The target is a HIT family protein from Bacillaceae, possibly a single domain of a longer chain. The family takes its name from the histidine triad, a histidine-rich motif that helps these proteins bind and process nucleotides. The binder is a minibinder of 81 residues. Everything here, from the structures to the verdict on each swap, comes from computed interface scores; nothing has been tested in the lab.

Target sequence: MLAKHKGHVLVVPNQHFDNIYELPLEYATEIHRAAQLTAFAMKDTYRCDGITTRQHNEPAGSQDVWHYHLHVYPRYKRDLFYFTKGFQTNPDKRVIYA
Starting binder sequence: MKVEISKDGYVRIIGDKFFIFFNIKESPNADTYYSLKFEDDDDFYLGLKSEEEARKLVEELSKMDLLEMLKVLFKKQLEQQ

The predicted pose of the binder on its target:
């Protein structure tokens, strides 16, 4: 469990784009390909149970750094990833959409 | 494709349109990508014993394609556990 979060990486454009709204498709394509290869390498080496990719847009979307970055996380059964990070919601908007 | 390894063991893979960072710090500045690295002990980095070891690893990695490079780096991270 503890070591599982340690191996995540970021794939980041080599020019500044704030987030999904500004990222050109040419950059998005290369970033996605790099993320795909990263995920294959993680599964092969870490033997993780799954992969999570995340990218955040605007404060309500959990963006804190205003430079596009795509997270690639190795995931393990019962690692509580979403309970540790995704459970903290905005108190004024604590509504579960169904 | 180029790979850089800092004296502290932090790794960056540099592609034509992207970087791959194995750690984050802060980055409000779009022109300085180095501010995205982490320095926390829980982050990925390689505990290399010398600058010569780092240089040899970079040379070996530079002969690989991206998938092979990533596999080697992740295996080295595991071996340090």
């Amino acid at each position: 469990m503890l070591a599982k979060h340690k191996g995540h990486v970021l794939v980041v454009p080599n020019q500044h784009f704030d987030n999904i709204y500004e990222l050109p498709l040419e950059y998005a394509t290369e970033i996605h390909r790099a993320a795909q290869l990263t995920a294959f390498a993680m599964k092969d080496t870490y033997r993780c149970d799954g992969i999570t990719t995340r990218q955040h847009n605007e404060p309500a979307g959990s963006q804190d750094v205003w430079h596009y970055h795509l997270h690639v996380y190795p995931r393990y059964k019962r690692d509580l990833f979403y309970f540790t990070k995704g459970f903290q919601t905005n108190p004024d908007k604590r509504v579960i959409y169904a | 494709m180029k790979v850089e390894i800092s004296k502290d063991g932090y790794v960056r893979i540099i592609g034509d349109k992207f970087f791959i960072f194995f750690n984050i710090k802060e980055s409000p500045n779009a022109d300085t990508y180095y501010s995205l690295k982490f320095e926390d002990d829980d982050d990925f980095y390689l505990g290399l014993k010398s600058e010569e070891e780092a240089r040899k690893l970079v040379e070996e990695l530079s002969k690989m394609d991206l998938l092979e490079m990533l596999k080697v780096l992740f295996k080295k991270q595991l071996e340090q556990q």

The site on the target has two main parts. One is a strand edge, Val9 to Pro13, with Asn14 just beyond it. The other is a helical surface between Glu26 and Tyr46, greasy along Ala34, Leu37 and Ala41 but carrying charge at Glu26, Glu30 and Asp44. Loop residues such as His5, Lys6 and His8 sit around the edges.

The starting binder meets the strand edge with its own strand 3, where the backbones of Phe19 and Phe21 pair with the target's Val12 and Leu10. Its helix 2 lies along the target's helical surface, using Leu66, Leu67, Leu70, Lys71, Phe74 and Leu78. This design is the first reference. Each round tests one swap or several together, and the reference changes only when a variant is predicted to beat it.

The first round tries F18M/I24T/D41A. In the reference, the binder's Phe18 rests against the target's Val11, Glu30 and Ala34, Ile24 touches Leu10, and Asp41 makes only a slight contact with Lys6. The combined change seems to do nothing much to predicted binding, so the reference stays. Met18 keeps Phe18's neighbors and adds Ile31, while Thr24 and Ala41 hold no lasting contact. A likely reason is that methionine is also large and greasy enough for this spot.

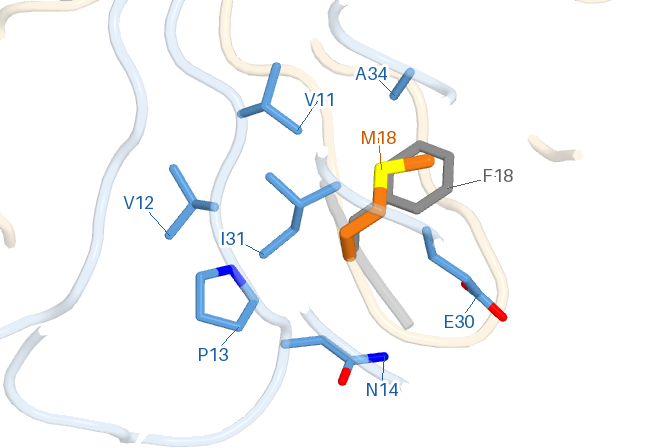
Close-up of F18M, with the old side chain in gray, the new one in orange and target residues including Val11, Glu30 and Ala34 in blue. Here and below, any dashes link polar atoms that lie close in one sampled model; the discussion ignores those that don't recur across predictions.

Next comes L70G, alone. Leu70 sits on helix 2 of the binder, against the target's Leu37 and Thr38. L70G leaves the binder a weaker binder, by prediction, and the reference stays. Gly70 has only a faint contact with Ala41, and the binder settles in a shifted pose. Glycine has no side chain to fill the space leucine occupied, which probably explains the loss.

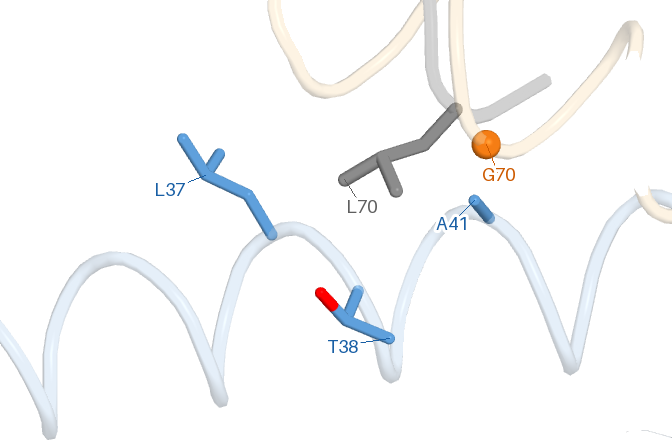
Close-up of L70G, with the target's Leu37, Thr38 and Ala41.

The next round pairs F18Q with I20R, both on strand 3. Phe18 still covers Val11, Glu30 and Ala34, and Ile20 lies against Val9 and Val11. After F18Q/I20R, the predicted affinity for the target is lower, and the reference is kept. Gln18 only grazes Val12 and Pro13, and Arg20 makes a hydrogen bond to Asn14. The pose moves, and the backbone hydrogen bonds from Asp16, Lys17 and Phe19 disappear. Putting polar and charged side chains where greasy ones sat is the probable cause, though the pair can't be separated.

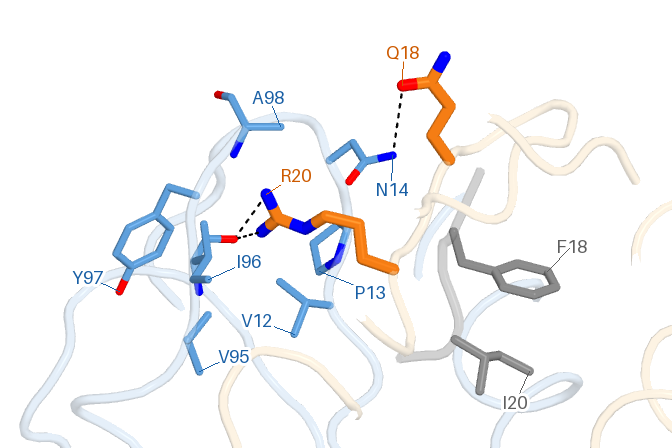
Close-up of F18Q and I20R, with target residues including Val12, Pro13 and Asn14.

Now F74A/L78A/Q81M, at the far end of the binder. Phe74 is the broadest contact on helix 2, touching Val9, Thr38, Ala41, Met42, Thr45 and Tyr46. Leu78 lies against Tyr46, and Gln81 lightly brushes Lys6. When the three swaps are introduced into the reference, modelled binding declines sharply, so they are dropped. Ala74 keeps only Thr45 and Tyr46, Ala78 still meets Tyr46, and Met81 gains a firmer contact with Lys6. Alanine is much smaller than phenylalanine, so lost greasy contact at 74 may be a large part of the damage.

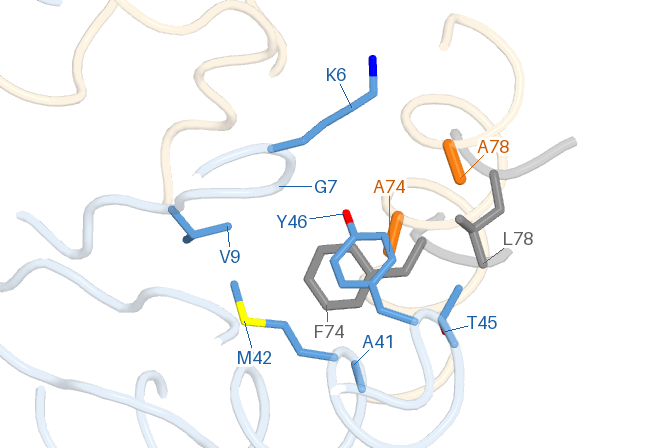
Close-up of F74A and L78A, with target residues including Val9, Ala41, Met42, Thr45 and Tyr46.

D41S is a single swap in a binder loop, where Asp41 has little more than a passing contact with the target's Lys6. Predicted affinity following D41S, with the reference as the yardstick, increases, and the serine version becomes the new reference. Ser41 has no lasting contact of its own, and the pose shifts a little way from the old one. The contacts don't explain the gain; if anything, losing a negative charge near a lysine might have been expected to cost something.

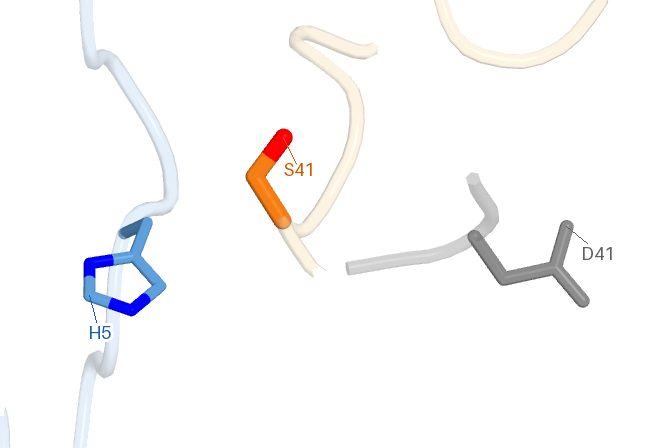
Close-up of D41S, the old binder laid onto the new pose, with the target's His5.

L66R/K75P changes two helix 2 positions. Leu66 rests against Ala34 and Leu37, and Lys75 has a marginal contact with Thr45. The change seems to hurt badly, according to the predictions, and the reference stands. The model can't settle on a reliable placement for this variant, so its contacts can't be read. Proline tends to break helices and arginine brings charge to a greasy patch, so either swap could be to blame.

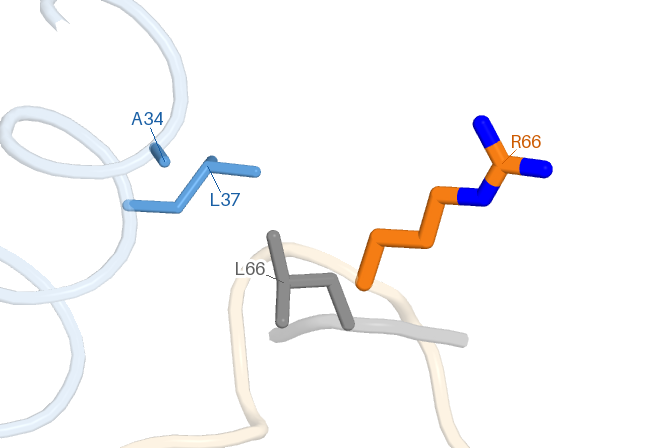
Close-up of L66R, the variant laid onto the earlier design's pose, with the target's Ala34 and Leu37.

F18Y/F19W/F38Y trades three aromatic residues for other aromatics. Phe18 covers Val11, Glu30 and Ala34; Phe19 pairs backbones with Val12 and also touches Asn14; Phe38, in a loop, lies against His8 and His71. F18Y/F19W/F38Y leaves the binder a stronger binder, by prediction, and all three swaps carry forward. Tyr18 keeps every neighbor Phe18 had, Trp19 keeps the pairing with Val12 and the contact with Asn14, and Tyr38 moves over to His5. Each new residue is still aromatic, which probably helps preserve the contacts, but the gain can't be assigned to any one of them.

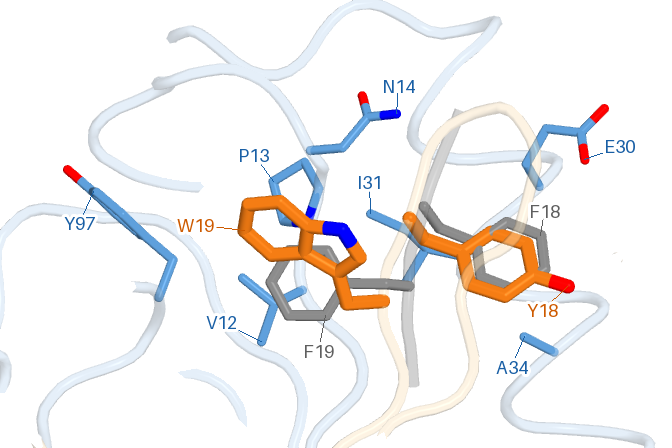
Close-up of F18Y and F19W, with target residues including Val12, Asn14, Glu30 and Ala34.

The next round is E26L/Y34I, two loop positions on the binder with no lasting contact to the target in the reference. After E26L/Y34I, the predicted affinity for the target is lower, and the reference is kept. Leu26 and Ile34 don't touch the target either. The pose shifts instead: Gly15 gains a backbone hydrogen bond to Asn14, while Ile24 loses Leu10. These mixed changes give no clear reason for the drop.

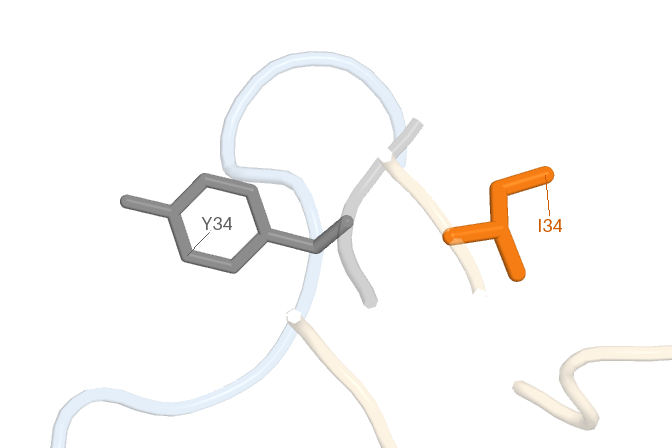
Close-up of Y34I, the old binder laid onto the new pose, with no target residue near enough to be drawn.

Y18K/A30L/K71M touches both faces of the interface. Tyr18 covers Val11, Glu30 and Ala34, Ala30 has no lasting contact, and Lys71 sits by Ala41, Asp44 and Thr45 with a salt bridge to Asp44. When these swaps go into the reference, computed binding declines severely, and the reference remains. Lys18 turns toward Glu26, Tyr27 and Glu30, and Asp16 and Lys17 lose their backbone hydrogen bonds to Asn14. Met71 keeps its three neighbors, but with no charge it can't hold the salt bridge, which may be part of the cost.

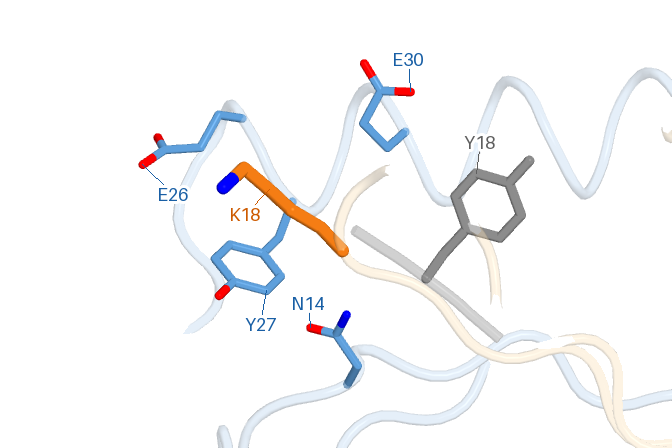
Close-up of Y18K, the old binder laid onto the new pose, with the target's Asn14, Glu26, Tyr27 and Glu30.

F44W is another lone swap, at a binder loop residue with no lasting contact to the target. Predicted affinity following F44W, measured against the reference, decreases, so Phe44 stays. Trp44 doesn't reach the target either, but the pose shifts and Ile24 again loses Leu10, even as Ile20 picks up Ala34. The bulkier ring may disturb how the binder sits, though the contacts alone don't settle it.

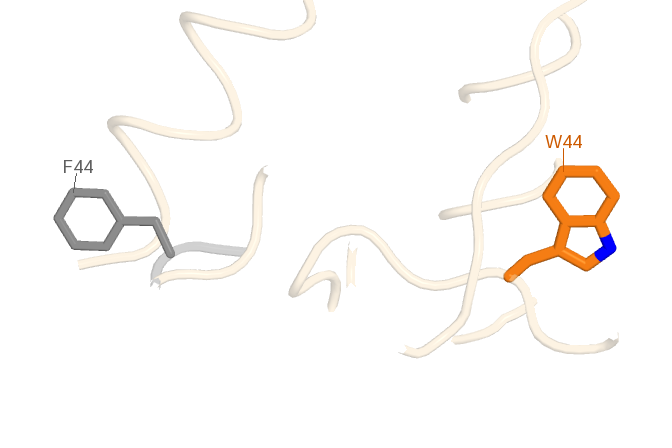
Close-up of F44W, the old binder laid onto the new pose, with no target residue near enough to be drawn.

W19A/Q77H combines a strand 3 position with one on helix 2. Trp19 pairs backbones with Val12 and touches Asn14, while Gln77 hydrogen-bonds to Tyr46. The change seems to help, by prediction, and both swaps join the reference. Ala19 keeps the Val12 pairing, and its backbone, like those of Gly15 and Tyr18, now hydrogen-bonds to Asn14. His77 rests against Tyr46 instead of hydrogen-bonding to it. One inference is that the small alanine lets the backbone sit better against Asn14, but the two swaps arrive together and can't be credited separately.

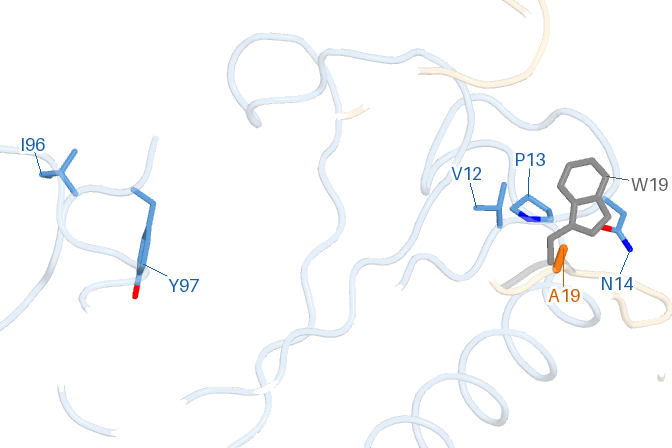
Close-up of W19A, with target residues including Val12, Pro13 and Asn14.

I20E tests one strand 3 position by itself. In the reference, Ile20 lies against the target's Val9. I20E leaves the binder a much weaker binder, by prediction, and is discarded. On paper Glu20 gains contacts, meeting both Val9 and Val11 and hydrogen-bonding to Thr38. The likely problem is that a negative charge is costly to bury beside valines, and one hydrogen bond doesn't repay it.

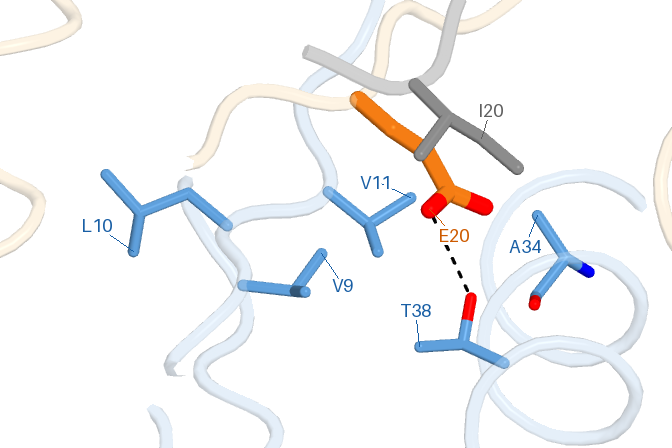
Close-up of I20E, with target residues including Val9, Val11 and Thr38.

A19W/I24P/Y34I restores the tryptophan at 19 and changes two loop residues. Ala19 makes its backbone hydrogen bonds to Val12 and Asn14. Ile24 now lies against His8, Val9 and Leu10, and Tyr34 against Leu10, Val65 and His69. After A19W/I24P/Y34I, the predicted affinity for the target is far lower, and the reference holds. Trp19 keeps Val12 and touches Asn14, but Pro24 and Ile34 have no lasting contact at all. Losing both loop contacts is a plausible reason, although the share of each swap is unknown.

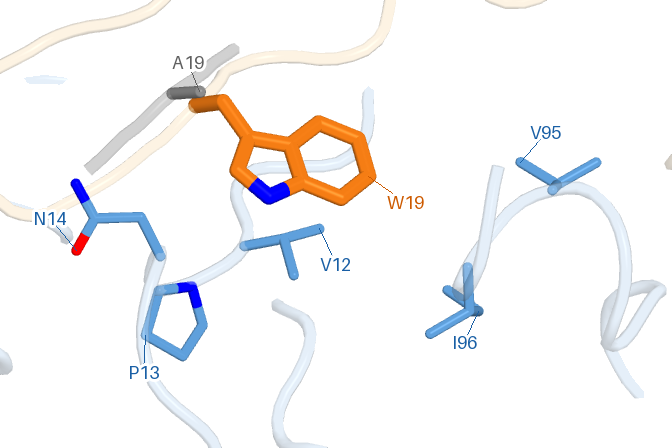
Close-up of A19W, with target residues including Val12, Pro13 and Asn14.

F21V/F74V shrinks two phenylalanines. Phe21 pairs backbones with Leu10 and lies against Val12, while Phe74 spans Val9, Thr38, Ala41, Met42, Thr45 and Tyr46. When both valines enter the reference, modelled binding declines steeply, and they are rejected. Val21 keeps the backbone pairing but loses Val12, and Val74 keeps only Thr45 and Tyr46. Valine is greasy but smaller, so it probably leaves space unfilled at one or both positions.

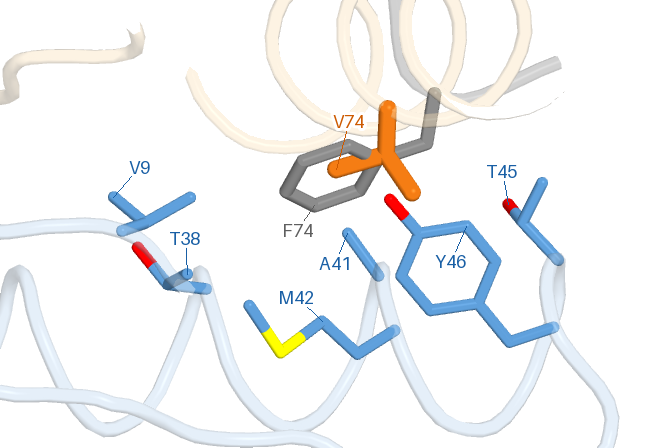
Close-up of F74V, with target residues including Val9, Ala41, Met42 and Tyr46.

K17Y/I20Y/F21W puts larger or different aromatics along the strand edge. Lys17 pairs backbones with Asn14 and rests against Glu26, Tyr27 and Glu30; Ile20 touches Val9; Phe21 pairs with Leu10 and covers Val12. Predicted affinity following K17Y/I20Y/F21W, relative to the reference, decreases greatly, so none is kept. Tyr17 holds its neighbors and adds a hydrogen bond to Glu26, and Tyr20 gains contacts and hydrogen bonds at Ala34 and Thr38. Trp21, however, loses the backbone pairing and has only a weak contact with Leu10. Its greater bulk may be the trouble, though the other two swaps can't be cleared.

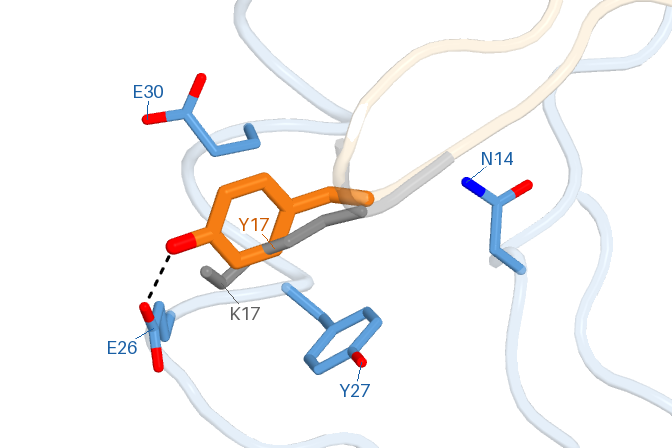
Close-up of K17Y, with the target's Asn14, Glu26, Tyr27 and Glu30.

A19D/F74Y adds polar groups at two positions. Ala19 has its backbone hydrogen bonds to Val12 and Asn14, and Phe74 its six neighbors on the target. The change seems to hurt, the predictions say, and the reference stays. Asp19 keeps the Val12 pairing but loses the bond to Asn14. Tyr74 hydrogen-bonds to the backbone of Gly7 and keeps most of its neighbors, but not Val9. The added polarity is a possible cause, with the two swaps impossible to untangle.

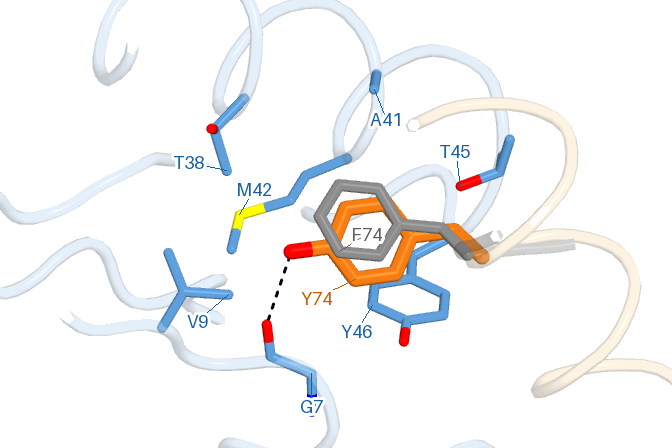
Close-up of F74Y, with target residues including Gly7, Val9, Thr38, Ala41 and Tyr46.

I24M/F44L/L70V exchanges greasy residues for other greasy ones. Ile24 lies against His8, Val9 and Leu10, Phe44 lightly meets Tyr46, and Leu70 covers Leu37 and Thr38. I24M/F44L/L70V leaves the binder a much weaker binder, by prediction, and the reference survives. Met24 loses its contacts, Leu44 still has only a light touch on Tyr46, and Val70 swaps its two neighbors for Ala41. Valine is shorter than leucine, which may explain the change at 70, but the size of the drop belongs to the trio.

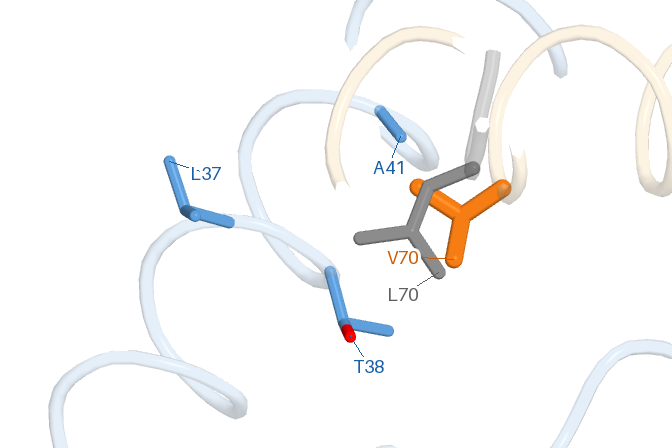
Close-up of L70V, with the target's Leu37, Thr38 and Ala41.

That was the last round, and the best design is the reference set by W19A/Q77H. It differs from the start by F18Y, F19A, F38Y, D41S and Q77H, and it is predicted to bind far more strongly than the starting design.

Final binder sequence: MKVEISKDGYVRIIGDKYAIFFNIKESPNADTYYSLKYEDSDDFYLGLKSEEEARKLVEELSKMDLLEMLKVLFKKHLEQQ

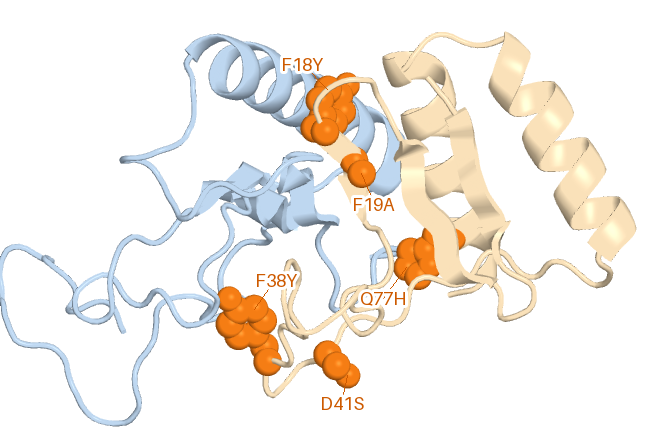
The whole final complex, with the target in pale blue, the binder in pale orange and the side chains that differ from the start as orange spheres.

What does this target want from a binder? Along its strand edge, the predictions favor a binder strand whose backbone pairs with Leu10 and Val12 and hydrogen-bonds to Asn14. Position 18 suits a large aromatic side chain, and methionine appears tolerable; glutamine and lysine came with losses, each alongside other swaps. Position 19 works mainly through its backbone, and alanine serves well in the best design. Position 20 should stay greasy: glutamate alone is heavily penalized, and arginine and tyrosine also sat in losing combinations. Phenylalanine is the safest choice at 21, since valine and tryptophan both appeared in poor variants.

Against the helical surface, the predictions favor leucine at 66 and 70, with the case strongest at 70, where glycine alone does harm. Phenylalanine looks best at 74, because alanine, valine and tyrosine all came with losses. Lysine at 71 matches Asp44's charge and is worth keeping, though its one replacement was tested in company.

Around the edges, isoleucine at 24 and tyrosine at 34 are sensible to keep in the final pose, and phenylalanine at 44 is better left alone than widened to tryptophan. Serine at 41 is favored for reasons the contacts don't reveal. Above all, avoid burying charge among the valines, cutting down the large greasy side chains on helix 2, or counting a new hydrogen bond as a gain when it costs a good greasy fit.